# Fitting an antibody to a DUF3168 protein

How does an antibody grip a surface where charges, amides and greasy side chains lie close together? Polar groups need partners to repay the water they lose, while nonpolar ones need a snug cover. This largely helical site on a DUF3168 domain-containing protein from Paenibacillus poses both problems.

Target: MFIDLKTDIRQALLNNAALFSLLEGPHVYPLVSPDASLKTYITFQEITNFDNNFASDKALSSEIHFHFDIWTPYNTGPIATEVDRTMEEQKFFRASAQDGYDSTSQSFRKILRYKTIKLGG

Starting antibody Fv: VH: EVQLVQSGRGLVRPGGSLRLSCAASGFTFSSHAMSWVRQGPGMGLEWVSTIYRIPTLIYYVDSVKGRFTISRDNSKDTLFLHMTSLRAEDTAVYYCAKNEIYEDGYITSDSWGQGTLVTVSS VL: DIVMTQSPSTLSASVGDRVTITCRASQSIYNYLAWYQQKPGKAPKLLMYKASTLHTGVPSRFSGSGSGTEFTLTISSLQTDDFATYYCQKLVPPPYTFGPGTKVEIK

Predicted structure:
């Protein structure tokens, strides 16, 4: 059975009051921002979701990886801190972090990847 | 059909404890967030707590933090609210509710239990 | 925390009247608002979400509008089944606070 937790993870980010304030609204979107004029926002995607433990043909656990892009013409650091805090509270751990800059949008980009330890039991 | 069947009424003294239960059927329980909402005598609705599918993703109204614990048992399709250090102002009808979480981040309470009256009095 | 208010607290109306109920938030909640109907002794029922999207099975005489800090629920032609208390609820961030309610009574 495939388990899609994207909506729960999005909700966890939207429910972080400090993050909501930094984004100046509910600006966490799957894959791409729906508003081209938006300057500070997060996009995310699930990049892997597979079962990796089995007993008698049934999955015992699933490993899920999330990829976040933080976009802002300002400082990505405070936003990244709150994303990290939110994900750590949900028992995800950061697999990688990477900085970037996109000259077309004139925005800084921070890439964060997280993975689960166990979700299926 | 969706059904949420709640435990019976409780009468408890201040400082006491009580555990409410909400048995679910007619939907895949483990695929939904769940909430508790209460309503005091002659009062409006007050959101109490929400538990998501991710088991550490739990929220409470400030007035119950540290006193109430929401939990779920997905193997028994049952939602719980464990209440401790009860106060007179906790007197209310407690509803459990099934939540829908939409891709846009909306969470709604689209199915409700019958309510459980909890009375906290000397 | 974001405070939710509703006006009026009570309104009296007759069958066939157009009824408008207002919900206000102390800070912008965008369109993250739901409306519920509750009759005495019953659990609430979801009417709409996203400020204006009707829940399945809700009659078309109900409509919602607004965004940001001010929202309205409108009943275009009040029916006997519509005498109830109506609550708005903010849906982000927690707490998921309800408004204090608007009671619609028979005139």

HC and LC mark the antibody's heavy and light chains, each numbered sequentially; residues without either prefix are the target's. All structures and outcomes here are computed, not measured. Each mutant is made from, and compared with, the best design so far, the incumbent.

## 1. LC Y30D and LC V92D

Does the antibody bind better with LC Y30D and LC V92D? No, it is predicted to bind far worse. In CDR-L1, LC Y30 lies against F20, G25 and P26 and hydrogen-bonds to the E24 backbone, while LC V92 in CDR-L3 covers L14 and F20. The mutant has no reliable pose. Charges probably suit this greasy patch poorly, though neither mutation can be blamed individually.

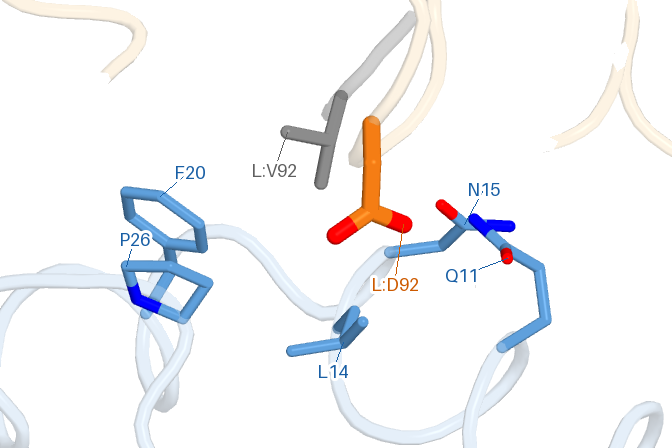
LC V92D, laid onto the earlier pose near L14 and F20, with the old side chain gray, the new one orange and target residues blue. Throughout, dashed lines are the polar contacts of just the one model drawn; the text follows the consensus of the predictions, so the two can differ.

## 2. HC R53F and HC I101P

Do HC R53F and HC I101P help or harm? They harm predicted binding severely. HC R53 in CDR-H2 forms a salt bridge with D8 and a hydrogen bond to T7, which HC I101 in CDR-H3 also touches. No dependable placement emerges for the mutant. The ring may fit badly, or proline may distort its loop.

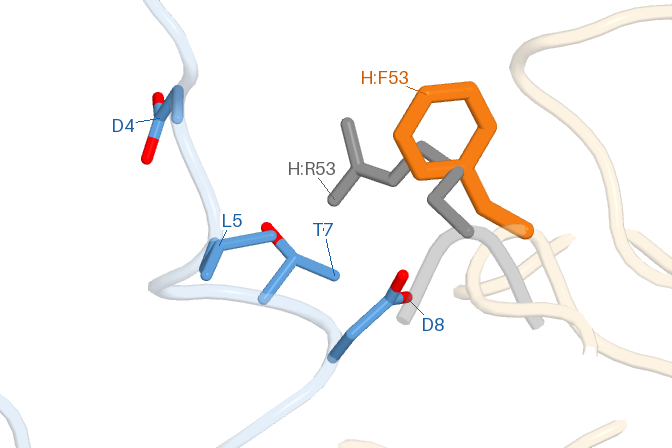
HC R53F beside T7 and D8.

## 3. LC Y96D

What would you expect LC Y96D to do to binding? Probably nothing, the prediction says. This CDR-L3 tyrosine hydrogen-bonds to N15, whereas aspartate finds no lasting partner. LC Y30 also trades F20 for H27. The bond to N15 appears dispensable.

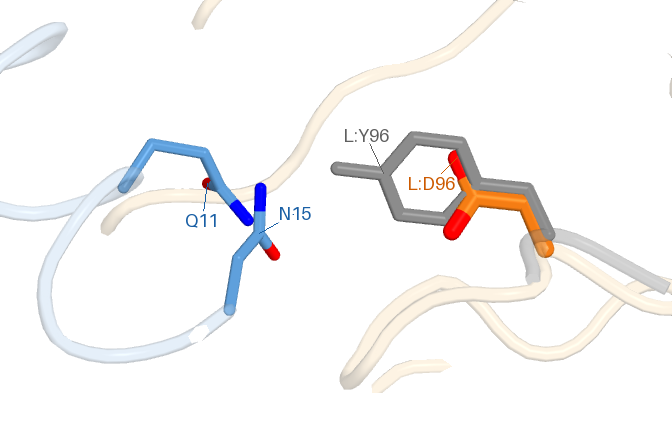
LC Y96D near Q11 and N15.

## 4. HC L57F

Is binding tighter with HC L57F? No, it is modelled as about the same. Like leucine, phenylalanine at this CDR-H2 position rests against D8, A12 and Q90, although a backbone hydrogen bond to Q90 disappears. There seems to be room for a ring, but no reward.

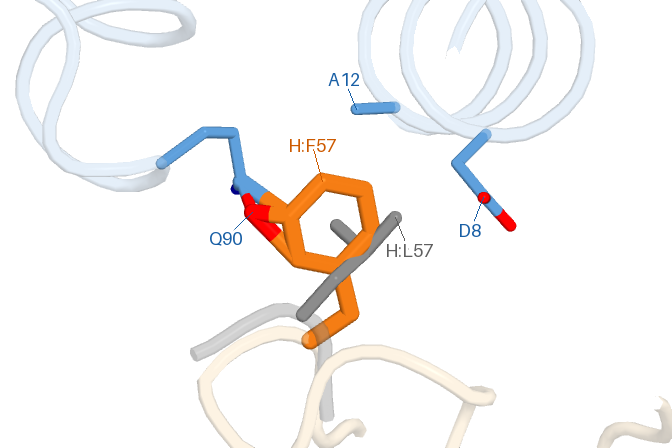
HC L57F with D8, A12 and Q90.

## 5. HC Y59S and HC E103D

Are HC Y59S and HC E103D a help or a hindrance? Neither, really, by prediction. HC Y59 in CDR-H2 leans on N15, and the backbone of HC E103 in CDR-H3 hydrogen-bonds to R10. Their shorter replacements only graze those partners. New contacts, HC I107 with Q11 and LC P93 with F20, may compensate.

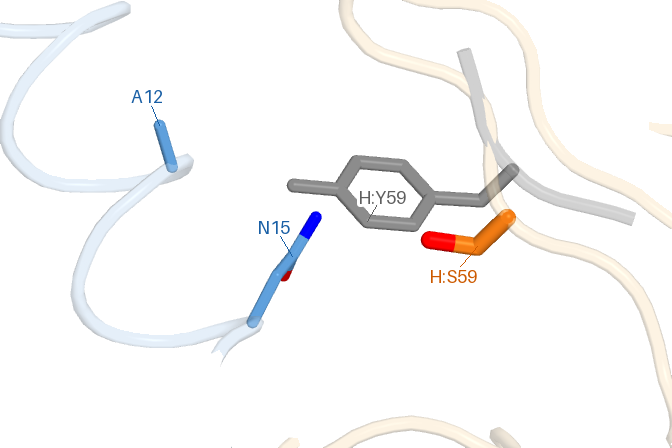
HC Y59S near A12 and N15.

## 6. HC R53Y and HC Y59F

What should HC R53Y with HC Y59F do to binding strength? Weaken it greatly, the model suggests. The pair removes the charge facing D8 and the hydroxyl from the ring beside N15, and no trustworthy pose results. An aromatic at HC 53 is again suspect, but again it is not tested alone.

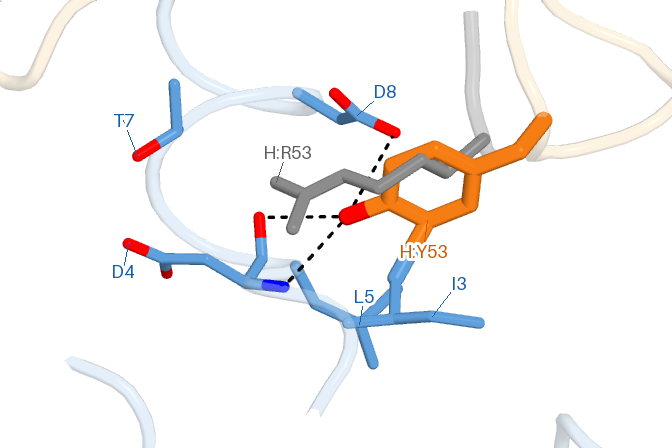
HC R53Y beside T7 and D8.

## 7. HC Y52N

Does HC Y52N improve binding? No, predicted binding is worse. The CDR-H2 tyrosine lies across D8 and Q11, while asparagine merely brushes D8. A broad ring presumably covers this stretch of helix in a way a small amide cannot.

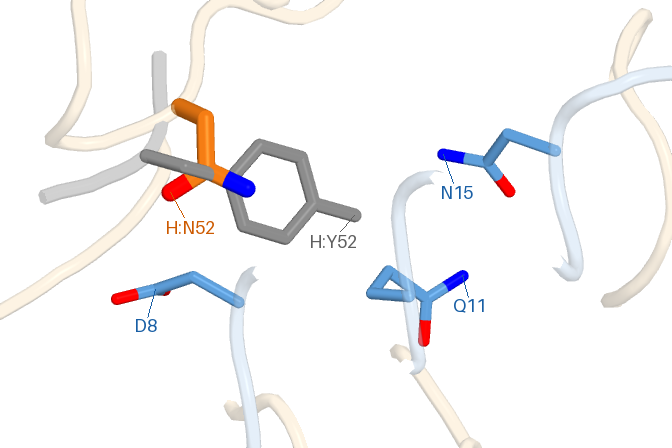
HC Y52N with D8, Q11 and N15.

## 8. HC R53L

Does HC R53L help or harm? Neither, in the computed result. Leucine gives up the salt bridge and the bond to T7, but keeps contact with D8 and the backbone hydrogen bond to it. HC I54 also reaches Q90. So the positive charge appears optional, and its loss alone is unlikely to explain mutants 2 and 6.

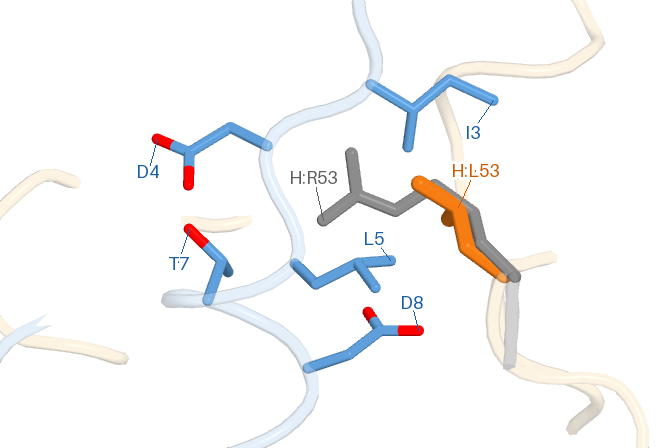
HC R53L beside T7 and D8.

## 9. HC D104E

What would HC D104E do to binding, if anything? Strengthen it, according to the prediction. In CDR-H3, the aspartate's backbone hydrogen-bonds to R10, yet the longer glutamate only skims R10 and L14. Elsewhere LC P93 gains F20, while HC R53 loosens against D8 and HC T56 loses K91. These contacts do not explain the gain. HC D104E is carried forward in the new incumbent.

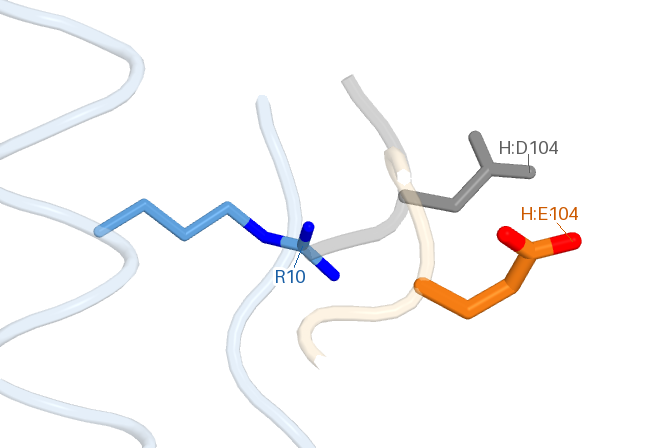
HC D104E near R10.

## 10. HC Y59W

Does the antibody hold on better with HC Y59W? No, it is predicted to do far worse. In the current incumbent, HC Y59 both touches N15 and hydrogen-bonds to it; tryptophan keeps only the touch. The lost bond or the extra bulk may be responsible. Serine was tolerated in mutant 5, but that was before this bond appeared.

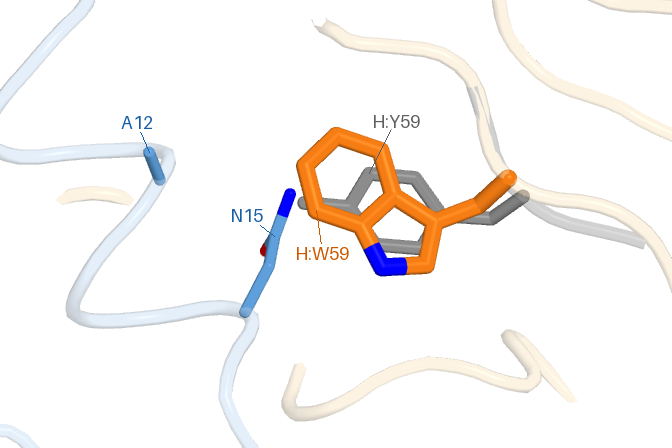
HC Y59W near A12 and N15.

## 11. HC R53D and LC P93I

Do HC R53D and LC P93I aid binding or damage it? The predicted damage is large. HC R53 pairs with D8, and LC P93 in CDR-L3 nestles against N15, A17 and F20. The mutant cannot be placed with confidence. Aspartate could repel D8, and losing proline could relax the loop; either might suffice.

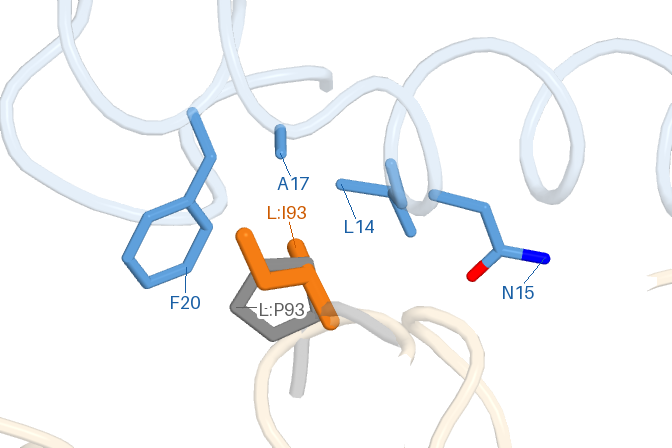
LC P93I, laid onto the earlier pose near N15, A17 and F20.

## 12. HC Y59F and HC G105V

What do you expect from HC Y59F with HC G105V? Much weaker binding is the prediction. Phenylalanine stays against N15 but cannot hydrogen-bond to it. In CDR-H3, valine keeps glycine's backbone bond to Q11 and adds contact with R10 and L14, while HC E103 loses its backbone bond to R10. The missing hydroxyl echoes mutant 10, though valine may also strain its loop.

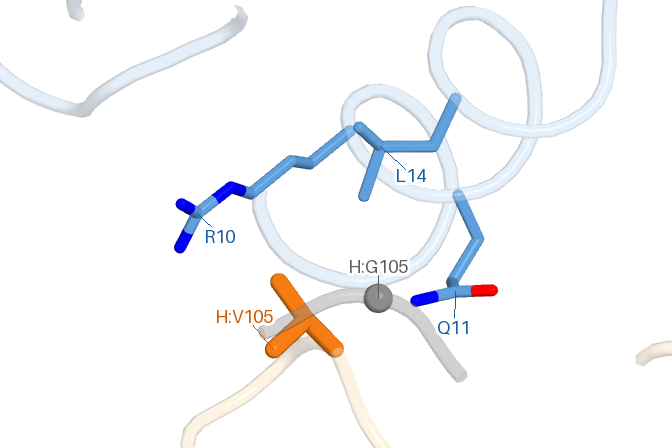
HC G105V with R10, Q11 and L14.

## 13. HC L57A

Is binding stronger with HC L57A? No, it is computed to be about the same. Leucine now rests on Q11 and A12, whereas alanine makes only glancing contact with Q90. HC T56 loses its hydrogen bond to Q90, and LC Y30 gains one to H27. Taken with mutant 4, this suggests that size matters little here.

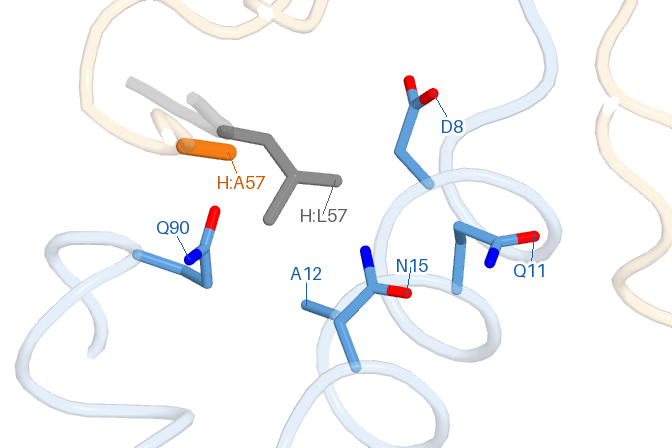
HC L57A near Q11, A12 and Q90.

## 14. LC Y30L and LC Y96F

Do LC Y30L and LC Y96F help or harm? They help, the model predicts. Leucine only lightly meets F20, E24, G25 and P26, where tyrosine sat closely and bonded to the E24 backbone. LC F96 loses the bond to N15 and makes no stable contact. Meanwhile LC Y32 gains F20 and HC T56 regains K91. The interface may settle better, but neither mutation can take the credit alone. Both are carried forward.

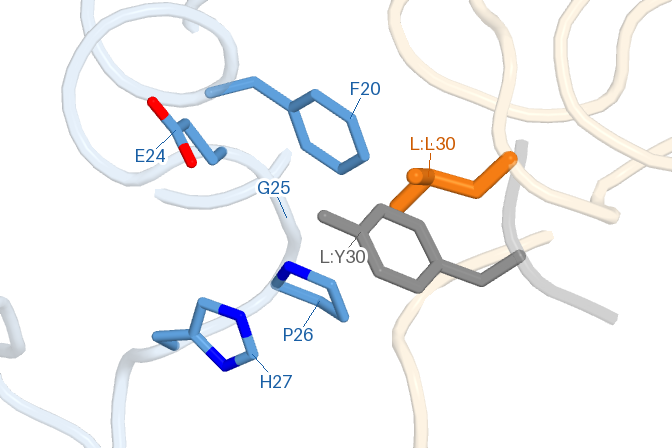
LC Y30L beside F20, E24, G25 and P26.

## What does this target want?

The best design combines HC D104E, LC Y30L and LC Y96F. Its modelled interface is confident, and it is predicted to bind far better than the start.

Final design: VH: EVQLVQSGRGLVRPGGSLRLSCAASGFTFSSHAMSWVRQGPGMGLEWVSTIYRIPTLIYYVDSVKGRFTISRDNSKDTLFLHMTSLRAEDTAVYYCAKNEIYEEGYITSDSWGQGTLVTVSS VL: DIVMTQSPSTLSASVGDRVTITCRASQSILNYLAWYQQKPGKAPKLLMYKASTLHTGVPSRFSGSGSGTEFTLTISSLQTDDFATYYCQKLVPPPFTFGPGTKVEIK

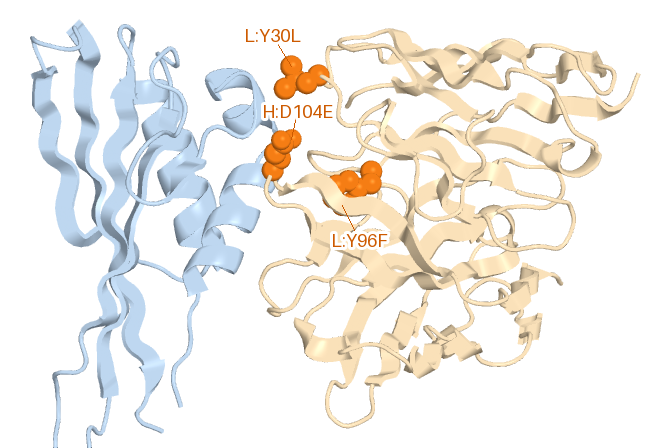
The final complex, with the target pale blue, the antibody pale orange and side chains that differ from the start as orange spheres.

Along the helix, the predictions favor tyrosines at HC 52 and HC 59, which cover Q11 and N15 respectively and end up hydrogen-bonded to N15. They favor glutamate over aspartate at HC 104, between the backbone bonds from HC E103 to R10 and HC G105 to Q11. HC R53 pairs with D8, though leucine also serves, and HC T56 bonds to Q90. HC 57 accepts small or large nonpolar side chains.

Around F20 and P26, they favor an uncharged cover from LC Y32, LC V92 and LC P93, with leucine at LC 30 and phenylalanine at LC 96 taken together.

They argue against asparagine at HC 52 and tryptophan at HC 59. On evidence from paired mutations only, they also discourage aspartates facing the F20 patch, aromatics or aspartate at HC 53, phenylalanine at HC 59, proline at HC 101, valine at HC 105 and isoleucine at LC 93.